A helical minibinder against a benzoxazinoid beta-glucosidase

The target is 4-hydroxy-7-methoxy-3-oxo-3,4-dihydro-2H-1,4-benzoxazin-2-yl glucoside beta-D-glucosidase, from flowering plants: MVGLKPYVTLHHWDTPLGLEDKYGGFLSEKIVKDYVDFTDVCFNEFGDRVKNWTTFNEPWTYSTYGYATGVFAPGRCSPHVSKSCGAGDSAREPYIVTHNILLAHAAAVQLYRRKYQKAQGGEIGITLVCHWYLPYSNSTADKDAAKRRVEFMLGWFMDPIVHGDYPASMKSWLGARLPSFTPEQKAMLKGSHDFFGLNYYTTYYAIATPPANALLGSYDADNRSNVTGFRNGKPLGPQAYTEFLFVYPPGILELMLYAKRKYNNPAIFVMENGIDEGNNSTLPIKEALKDPARINYHYKHLLFLNLAIKHKVNIRGYFSWTFMDCFEWGDGYKDRFGLIYIDRNTLKRYPKDSSKWMGRFLKK

The starting binder, 76 residues long: GAEAQYRRFERVFRRFFRRYRENGKLSEREYRRLFRFIRRLRRYVRRNWRRFTPRERFQFRRLLKYAMMFYWYVGQ

Predicted complex (target, then binder):
Amino acid sequence: MVGLKPYVTLHHWDTPLGLEDKYGGFLSEKIVKDYVDFTDVCFNEFGDRVKNWTTFNEPWTYSTYGYATGVFAPGRCSPHVSKSCGAGDSAREPYIVTHNILLAHAAAVQLYRRKYQKAQGGEIGITLVCHWYLPYSNSTADKDAAKRRVEFMLGWFMDPIVHGDYPASMKSWLGARLPSFTPEQKAMLKGSHDFFGLNYYTTYYAIATPPANALLGSYDADNRSNVTGFRNGKPLGPQAYTEFLFVYPPGILELMLYAKRKYNNPAIFVMENGIDEGNNSTLPIKEALKDPARINYHYKHLLFLNLAIKHKVNIRGYFSWTFMDCFEWGDGYKDRFGLIYIDRNTLKRYPKDSSKWMGRFLKK
Amino acid sequence: GAEAQYRRFERVFRRFFRRYRENGKLSEREYRRLFRFIRRLRRYVRRNWRRFTPRERFQFRRLLKYAMMFYWYVGQ
Repeated sequence: MVGLKPYVTLHHWDTPLGLEDKYGGFLSEKIVKDYVDFTDVCFNEFGDRVKNWTTFNEPWTYSTYGYATGVFAPGRCSPHVSKSCGAGDSAREPYIVTHNILLAHAAAVQLYRRKYQKAQGGEIGITLVCHWYLPYSNSTADKDAAKRRVEFMLGWFMDPIVHGDYPASMKSWLGARLPSFTPEQKAMLKGSHDFFGLNYYTTYYAIATPPANALLGSYDADNRSNVTGFRNGKPLGPQAYTEFLFVYPPGILELMLYAKRKYNNPAIFVMENGIDEGNNSTLPIKEALKDPARINYHYKHLLFLNLAIKHKVNIRGYFSWTFMDCFEWGDGYKDRFGLIYIDRNTLKRYPKDSSKWMGRFLKK
Repeated sequence: GAEAQYRRFERVFRRFFRRYRENGKLSEREYRRLFRFIRRLRRYVRRNWRRFTPRERFQFRRLLKYAMMFYWYVGQ
């Protein structure tokens, strides 16, 4: 039997609606205790069987789509970003939400380590997302824009968890709009990981833009850059899916080396990396598992991951697209203990040729 | 059923992508329609998540993620 290790995500973009209505969810410090209480139940009820916990999946995605663009629940943004939001502040709320996510994460890790970890023998981490970014030109402005995109997307979460505080560049750039950690909070955050999940799909060019008008502020405007997959009409790499994902395998190496250099070479799992094959559900399962484009995508990314391993990056695993189990946090008010479900699905459900190839690679 | 709904959502999403391909961008109206499409898709997924099979959960999560990434990209 292949050594399968289920990873369970405690938060996958689904804050209970009741907490959103009651006190604003992650906009409020009150969420920290409620989140920790939820994780306490999960660790107690399932920690004998679940040995790999992830506190949040892609909190960048939650903070930005929920509170900057407003396209996701709770659908908050500034009026100049979208009139459809009805409420929100794209220039402040994403930073407030992330602050409380980081505190909730650290508090849950502290709980797990103090109360459960020794007896249950498991590990706890967080899954982050980052595109890679190349400067559009060799100008200093575009080089800085590419660096800033990585800092705002990855460093925003990873710096506090590894080093105990936000990136110095973000603190300087954002000033008072970036909340501050107390010394006790910094201590709780620093080293609050046994591993990181890193989701990587694509790379974009970053193009520096002038500072936004103060009345047009937002998290997106704070990046002071645009992104594109094209330079002089040429794509950065082959386009996958719907032509907005650019296949750029060297980006995974650059991301891994960046993480090693900046964050003391932490244990890393690549939790999401892949492309979609067609949606033809009429194919026999055996033929659907023969997906040469997906195999080529993974092969090229695994070549660059192998090079990262040769450079001593602490890569512990690779998942083509998540089969990770998720808890459902919603509706816990009626019976929190009775609403917690665990899906025990694993990588073995319907392995494609790419999944089988990956299994052989990871064994070596 | 959920499979029929998935095909309807996917077909609508592909129309946004086709218009983007044809024009190199989405118009302001099309961008607002994409915003509303994503919110409708997420609402449907949240309401039905517990009833979805593992395959349906994977399909809808993937579709939603790609729609979100597309919205972000075209808004840059």

The site is mostly loops. Binder helix 3 lies among the target's aromatic side chains and reaches its Glu58 and Glu272. Helix 2 runs past target residues Gly70 to Ala73, Ser82 and Ser84, while helix 1 meets target Thr242, Glu243 and Asn279. All structures and binding effects here are model predictions, not experimental findings.

1. The first step combines Arg42→Lys in helix 2 with Lys65→Leu in helix 3, and predicted affinity falls. Binder Lys65 forms salt bridges with target Glu58 and Glu272; leucine gives these up and rests against target Tyr201. The new Lys42 keeps target Phe72 and trades Ala73 for a salt bridge to Asp14. Losing the glutamate pairing is the likelier cost, though this step cannot separate the mutations. The start remains the running best.

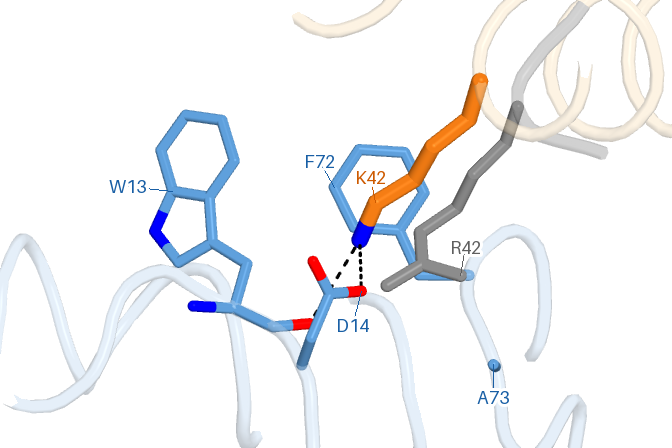
Arg42→Lys, with the old side chain in gray, the new in orange, and target Trp13, Asp14, Phe72 and Ala73 in blue. In every panel, a dashed line is a polar contact in that particular model; some don't hold up in repeat predictions, and the text doesn't count them.

2. With Lys65→Ile alone, predicted binding is weaker. Isoleucine lies against target Trp13 and Trp321 but offers the glutamates no countercharge. Binder Arg61 picks up target Glu272, apparently without making up the difference. This acidic spot seems to prefer a positive charge at binder position 65, so the lysine stays.

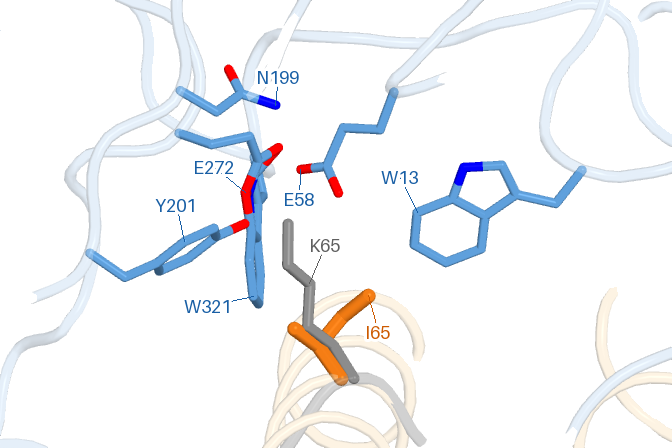
Lys65→Ile among target Trp13, Glu58, Tyr201, Glu272 and Trp321.

3. Arg21→Asp, in helix 1, leaves predicted affinity about level. The arginine's salt bridge to target Glu243 disappears, and aspartate finds no lasting partner. Since even a charge reversal is tolerated, that bridge probably contributes little. The mutation is not kept.

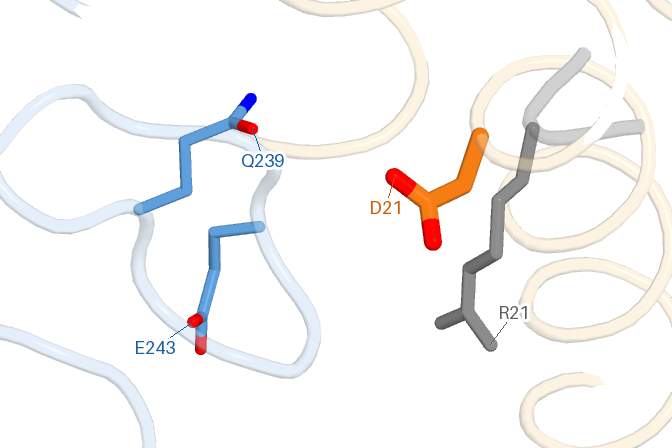
Arg21→Asp with target Gln239 and Glu243.

4. Arg32→Glu and Phe35→His go into helix 2 together, and the design ranks better. Arg32 has no stable contact, whereas glutamate hydrogen-bonds to target Ser82 and Ser84, including the latter's backbone. Histidine preserves the phenylalanine's packing and adds a hydrogen bond to the backbone of target Gly70. Polar partners plausibly suit this patch of hydroxyls and peptide groups, although either mutation could be responsible. Both enter the running best.

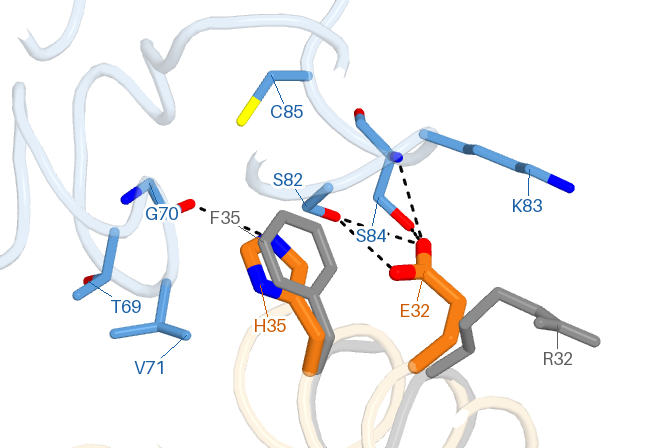
Phe35→His and Arg32→Glu beside target Gly70, Val71, Ser82 and Ser84.

5. Phe17→Leu in helix 1 comes with Arg55→Glu and Met68→Gly in helix 3, and predicted affinity rises. Leucine keeps target Phe244 and exchanges Thr242 for Glu243. Binder position 55 loses a marginal contact with target Thr282, and Gly68 only grazes target Tyr65, Val71 and Phe72, where methionine packs. The contacts do not explain the gain, especially as glycine usually destabilizes a helix. All three mutations carry forward, with no individual credit.

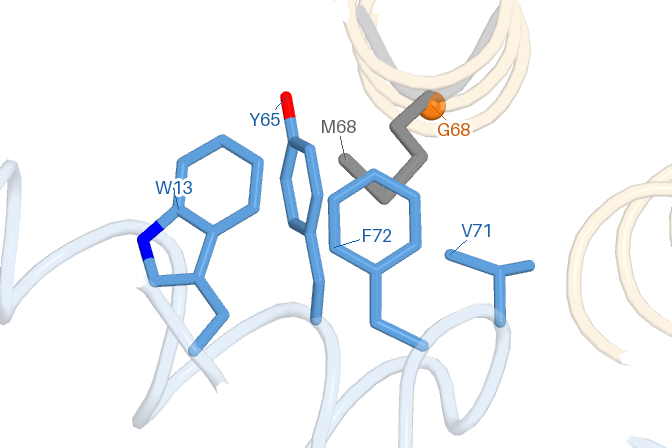
Met68→Gly with target Trp13, Tyr65, Val71 and Phe72.

6. Arg42→Asp, in helix 2, makes predicted binding stronger. Arginine lies over target Phe72 and Ala73 and hydrogen-bonds to the Val71 backbone; aspartate bonds to the backbone of target Ala73 instead. Nearby, binder Arg39 settles against target Val71 and Gly75, and binder Arg46 reaches target Ala73. A short acceptor probably suits the backbone amide and may leave its neighbours more room. Asp42 joins the running best.

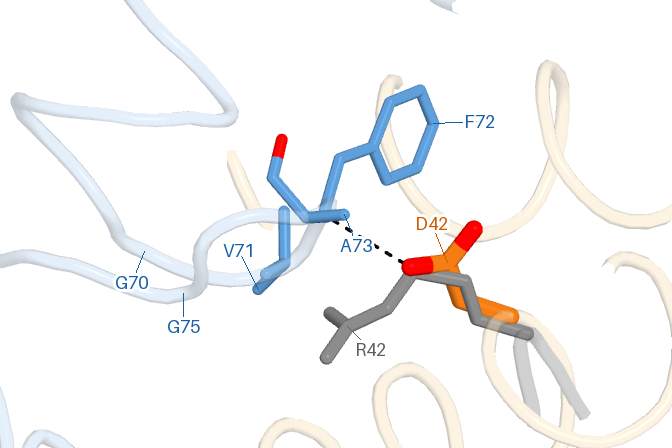
Arg42→Asp alongside target Val71, Phe72, Ala73 and Gly75.

7. The next step makes Arg50→His in helix 2, plus Phe58→Asn and Trp72→Ser in helix 3, and ranks about the same. Binder position 50 loses its salt bridge to target Asp331, and position 58 leaves target Trp321. Serine gives up the tryptophan's packing against target Trp60, Tyr65, His131, Tyr204 and Val227, and its hydrogen bond to Asp220. Small gains elsewhere hardly explain why this costs so little. The running best is unchanged.

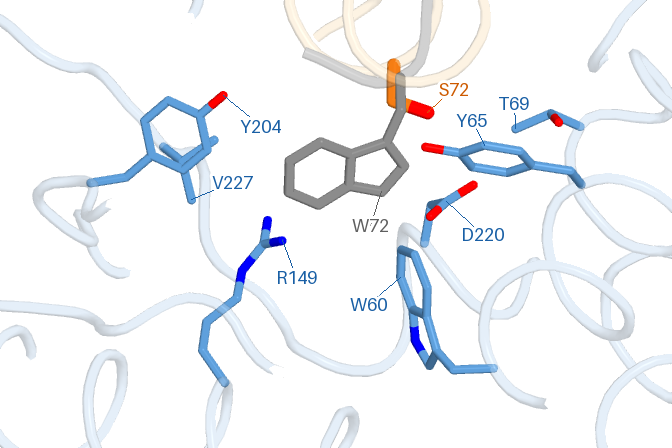
Trp72→Ser among target Trp60, Tyr65, Tyr204, Asp220 and Val227.

8. With Phe70→Asp in helix 3, predicted affinity falls sharply. The phenylalanine sits against target Phe244, but the variant cannot be placed reliably on the target, so its contacts are unknown. A reasonable inference is that a carboxylate, costly to strip of water, cannot stand in for this aromatic contact. Binder Phe70 is retained.

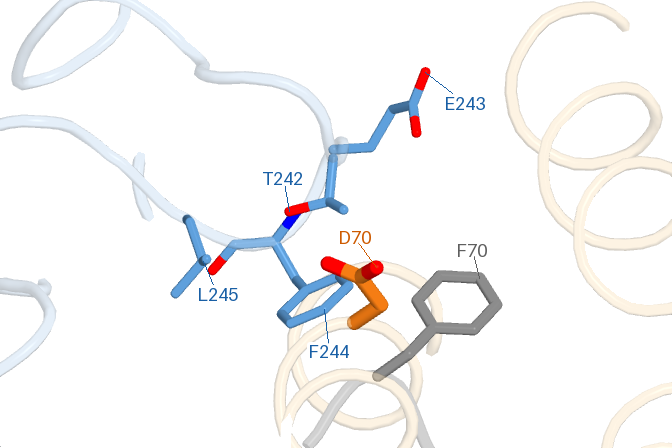
Phe70→Asp, laid onto the earlier design's pose, with target Thr242, Glu243, Phe244 and Leu245.

9. Arg62→Gly, also in helix 3, makes no appreciable difference to predicted binding. Arginine pairs with target Asp276 but also sits near the positive target residues Arg294 and Lys352. Glycine removes attraction and repulsion together, and the two may cancel, though a shift in the binder's pose complicates that reading. It is not carried forward.

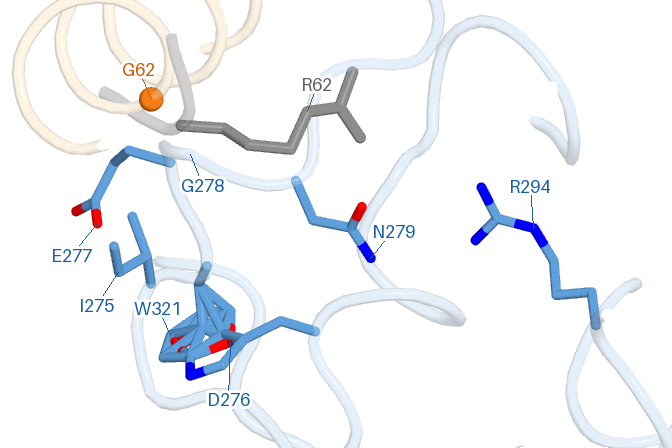
Arg62→Gly near target Asp276, Asn279, Arg294 and Trp321.

10. Combining Glu32→His and Asp42→Leu in helix 2 with Tyr71→Ile in helix 3 gives a design that ranks worse. Histidine touches target Ser82 without the glutamate's hydrogen bonds. Leucine covers target Phe72 and Ala73, but its side chain cannot bond to their backbone, and isoleucine keeps target Val71 while losing Thr69. The missing hydrogen bonds would fit steps 4 and 6, although no single mutation can be blamed. All three are dropped.

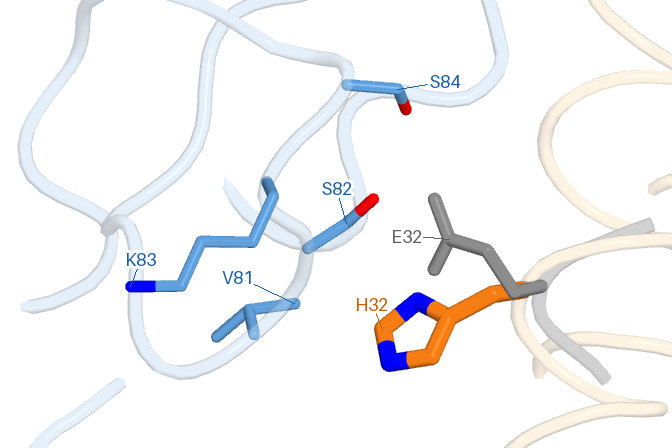
Glu32→His beside target Val81, Ser82, Lys83 and Ser84.

11. Predicted affinity holds steady with Tyr66→Phe in helix 3. The ring stays against target Phe244, Leu245 and Asp276 and adds Ile275 and Trp321. Its hydrogen bond to the target Asp276 backbone goes, as does binder Arg62's salt bridge. The hydroxyl looks dispensable, but the running best keeps tyrosine.

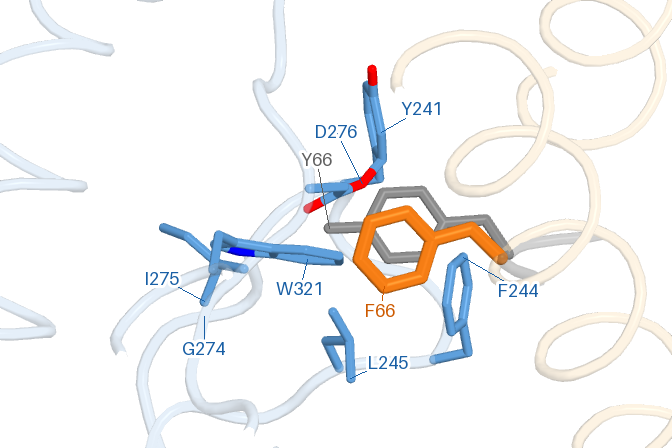
Tyr66→Phe with target Phe244, Leu245, Ile275, Asp276 and Trp321.

12. Arg62→Met in helix 3 and Gln76→Asn at the C-terminus together rank level with the running best. Methionine exchanges the arginine's mixed electrostatics for contact with target Trp321. Asparagine keeps the hydrogen bonds to target Arg149 and Asp220, and its backbone bonds to that of target Val227. Either amide seems to serve here, and neither mutation is adopted.

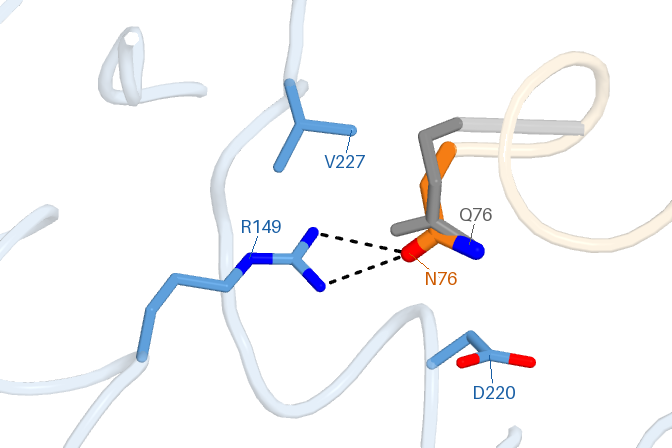
Gln76→Asn with target Arg149, Asp220 and Val227.

13. After Arg39→Lys in helix 2, predicted binding is essentially unchanged. Lysine retains the charge and the contact with target Val71, swapping Gly75 for a hydrogen bond to the target Ser84 backbone. This looks like an even exchange, and arginine stays.

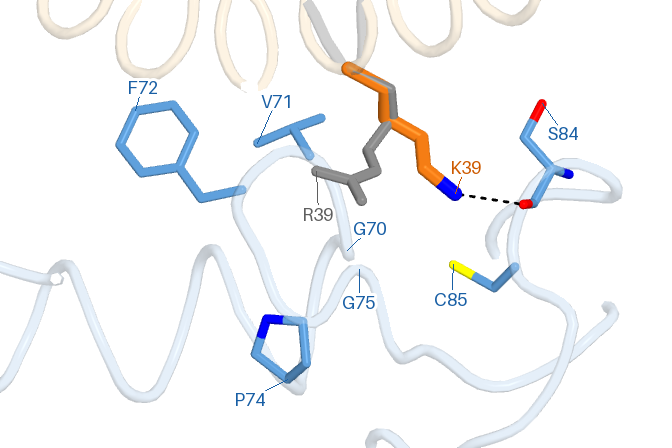
Arg39→Lys near target Val71, Gly75 and Ser84.

14. Arg36→Gln, one turn earlier in helix 2, ranks about the same. Both side chains merely brush target Ser84, which suggests that charge matters little at this edge. The running best stands.

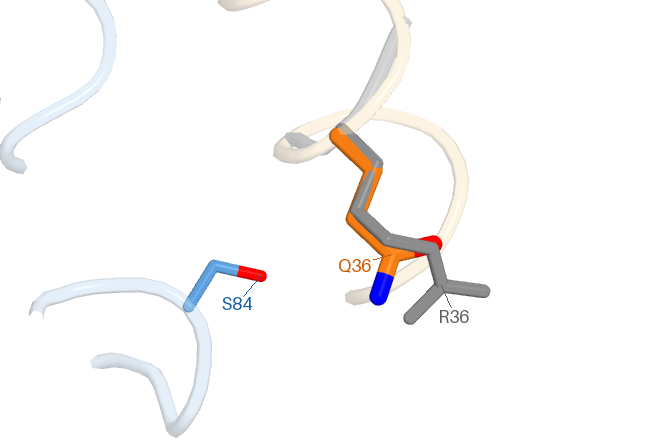
Arg36→Gln beside target Ser84.

15. Pairing Arg62→Met with Tyr66→Leu in helix 3 leaves predicted affinity much as it is. Methionine only skims target Gly274, while leucine holds target Phe244 but loses Leu245 and Asp276. Both binder positions thus let go of target Asp276 at no evident cost, suggesting it is a minor partner. Neither mutation is kept.

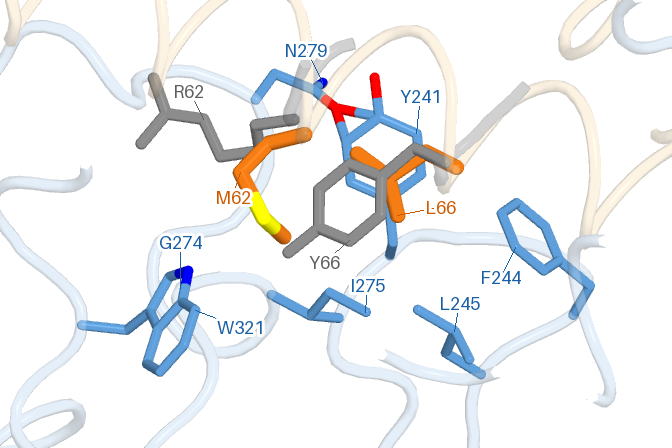
Tyr66→Leu and Arg62→Met with target Phe244, Leu245, Gly274 and Trp321.

The best design overall is the one from step 6, carrying Phe17→Leu, Arg32→Glu, Phe35→His, Arg42→Asp, Arg55→Glu and Met68→Gly. It ranks far better than the start, and its interface is predicted with confidence.

Its sequence: GAEAQYRRFERVFRRFLRRYRENGKLSEREYERLHRFIRRLDRYVRRNWRRFTPEERFQFRRLLKYAGMFYWYVGQ

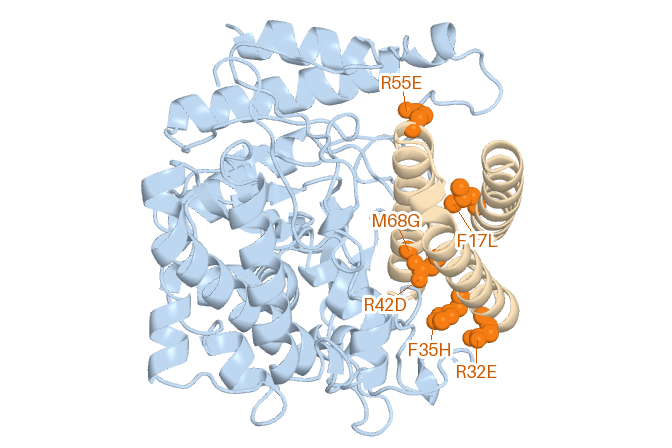
The whole final complex, with the target in pale blue, the binder in pale orange and side chains that differ from the start as orange spheres.

Against this target, the predictions favor two anchors on binder helix 3: a positive side chain at 65, facing target Glu58 and Glu272, and phenylalanine at 70, against target Phe244. Only aspartate is tested at 70, so other nonpolar residues remain an open question. On helix 2 they favor hydrogen-bonding partners for the target's loops, most clearly a short acceptor at 42, along with glutamate at 32 and histidine at 35 as a pair. Binder Leu17, Glu55 and Gly68 are supported only as a group.

Binder positions 21, 36, 39, 62, 66 and 76 tolerate the substitutions tried, as do 50, 58 and 72 when changed together, so extensive contact alone does not mark an anchor. What the predictions argue against is an aliphatic residue at 65, the combined loss of the helix 2 carboxylates and binder Tyr71, and above all an aspartate at 70.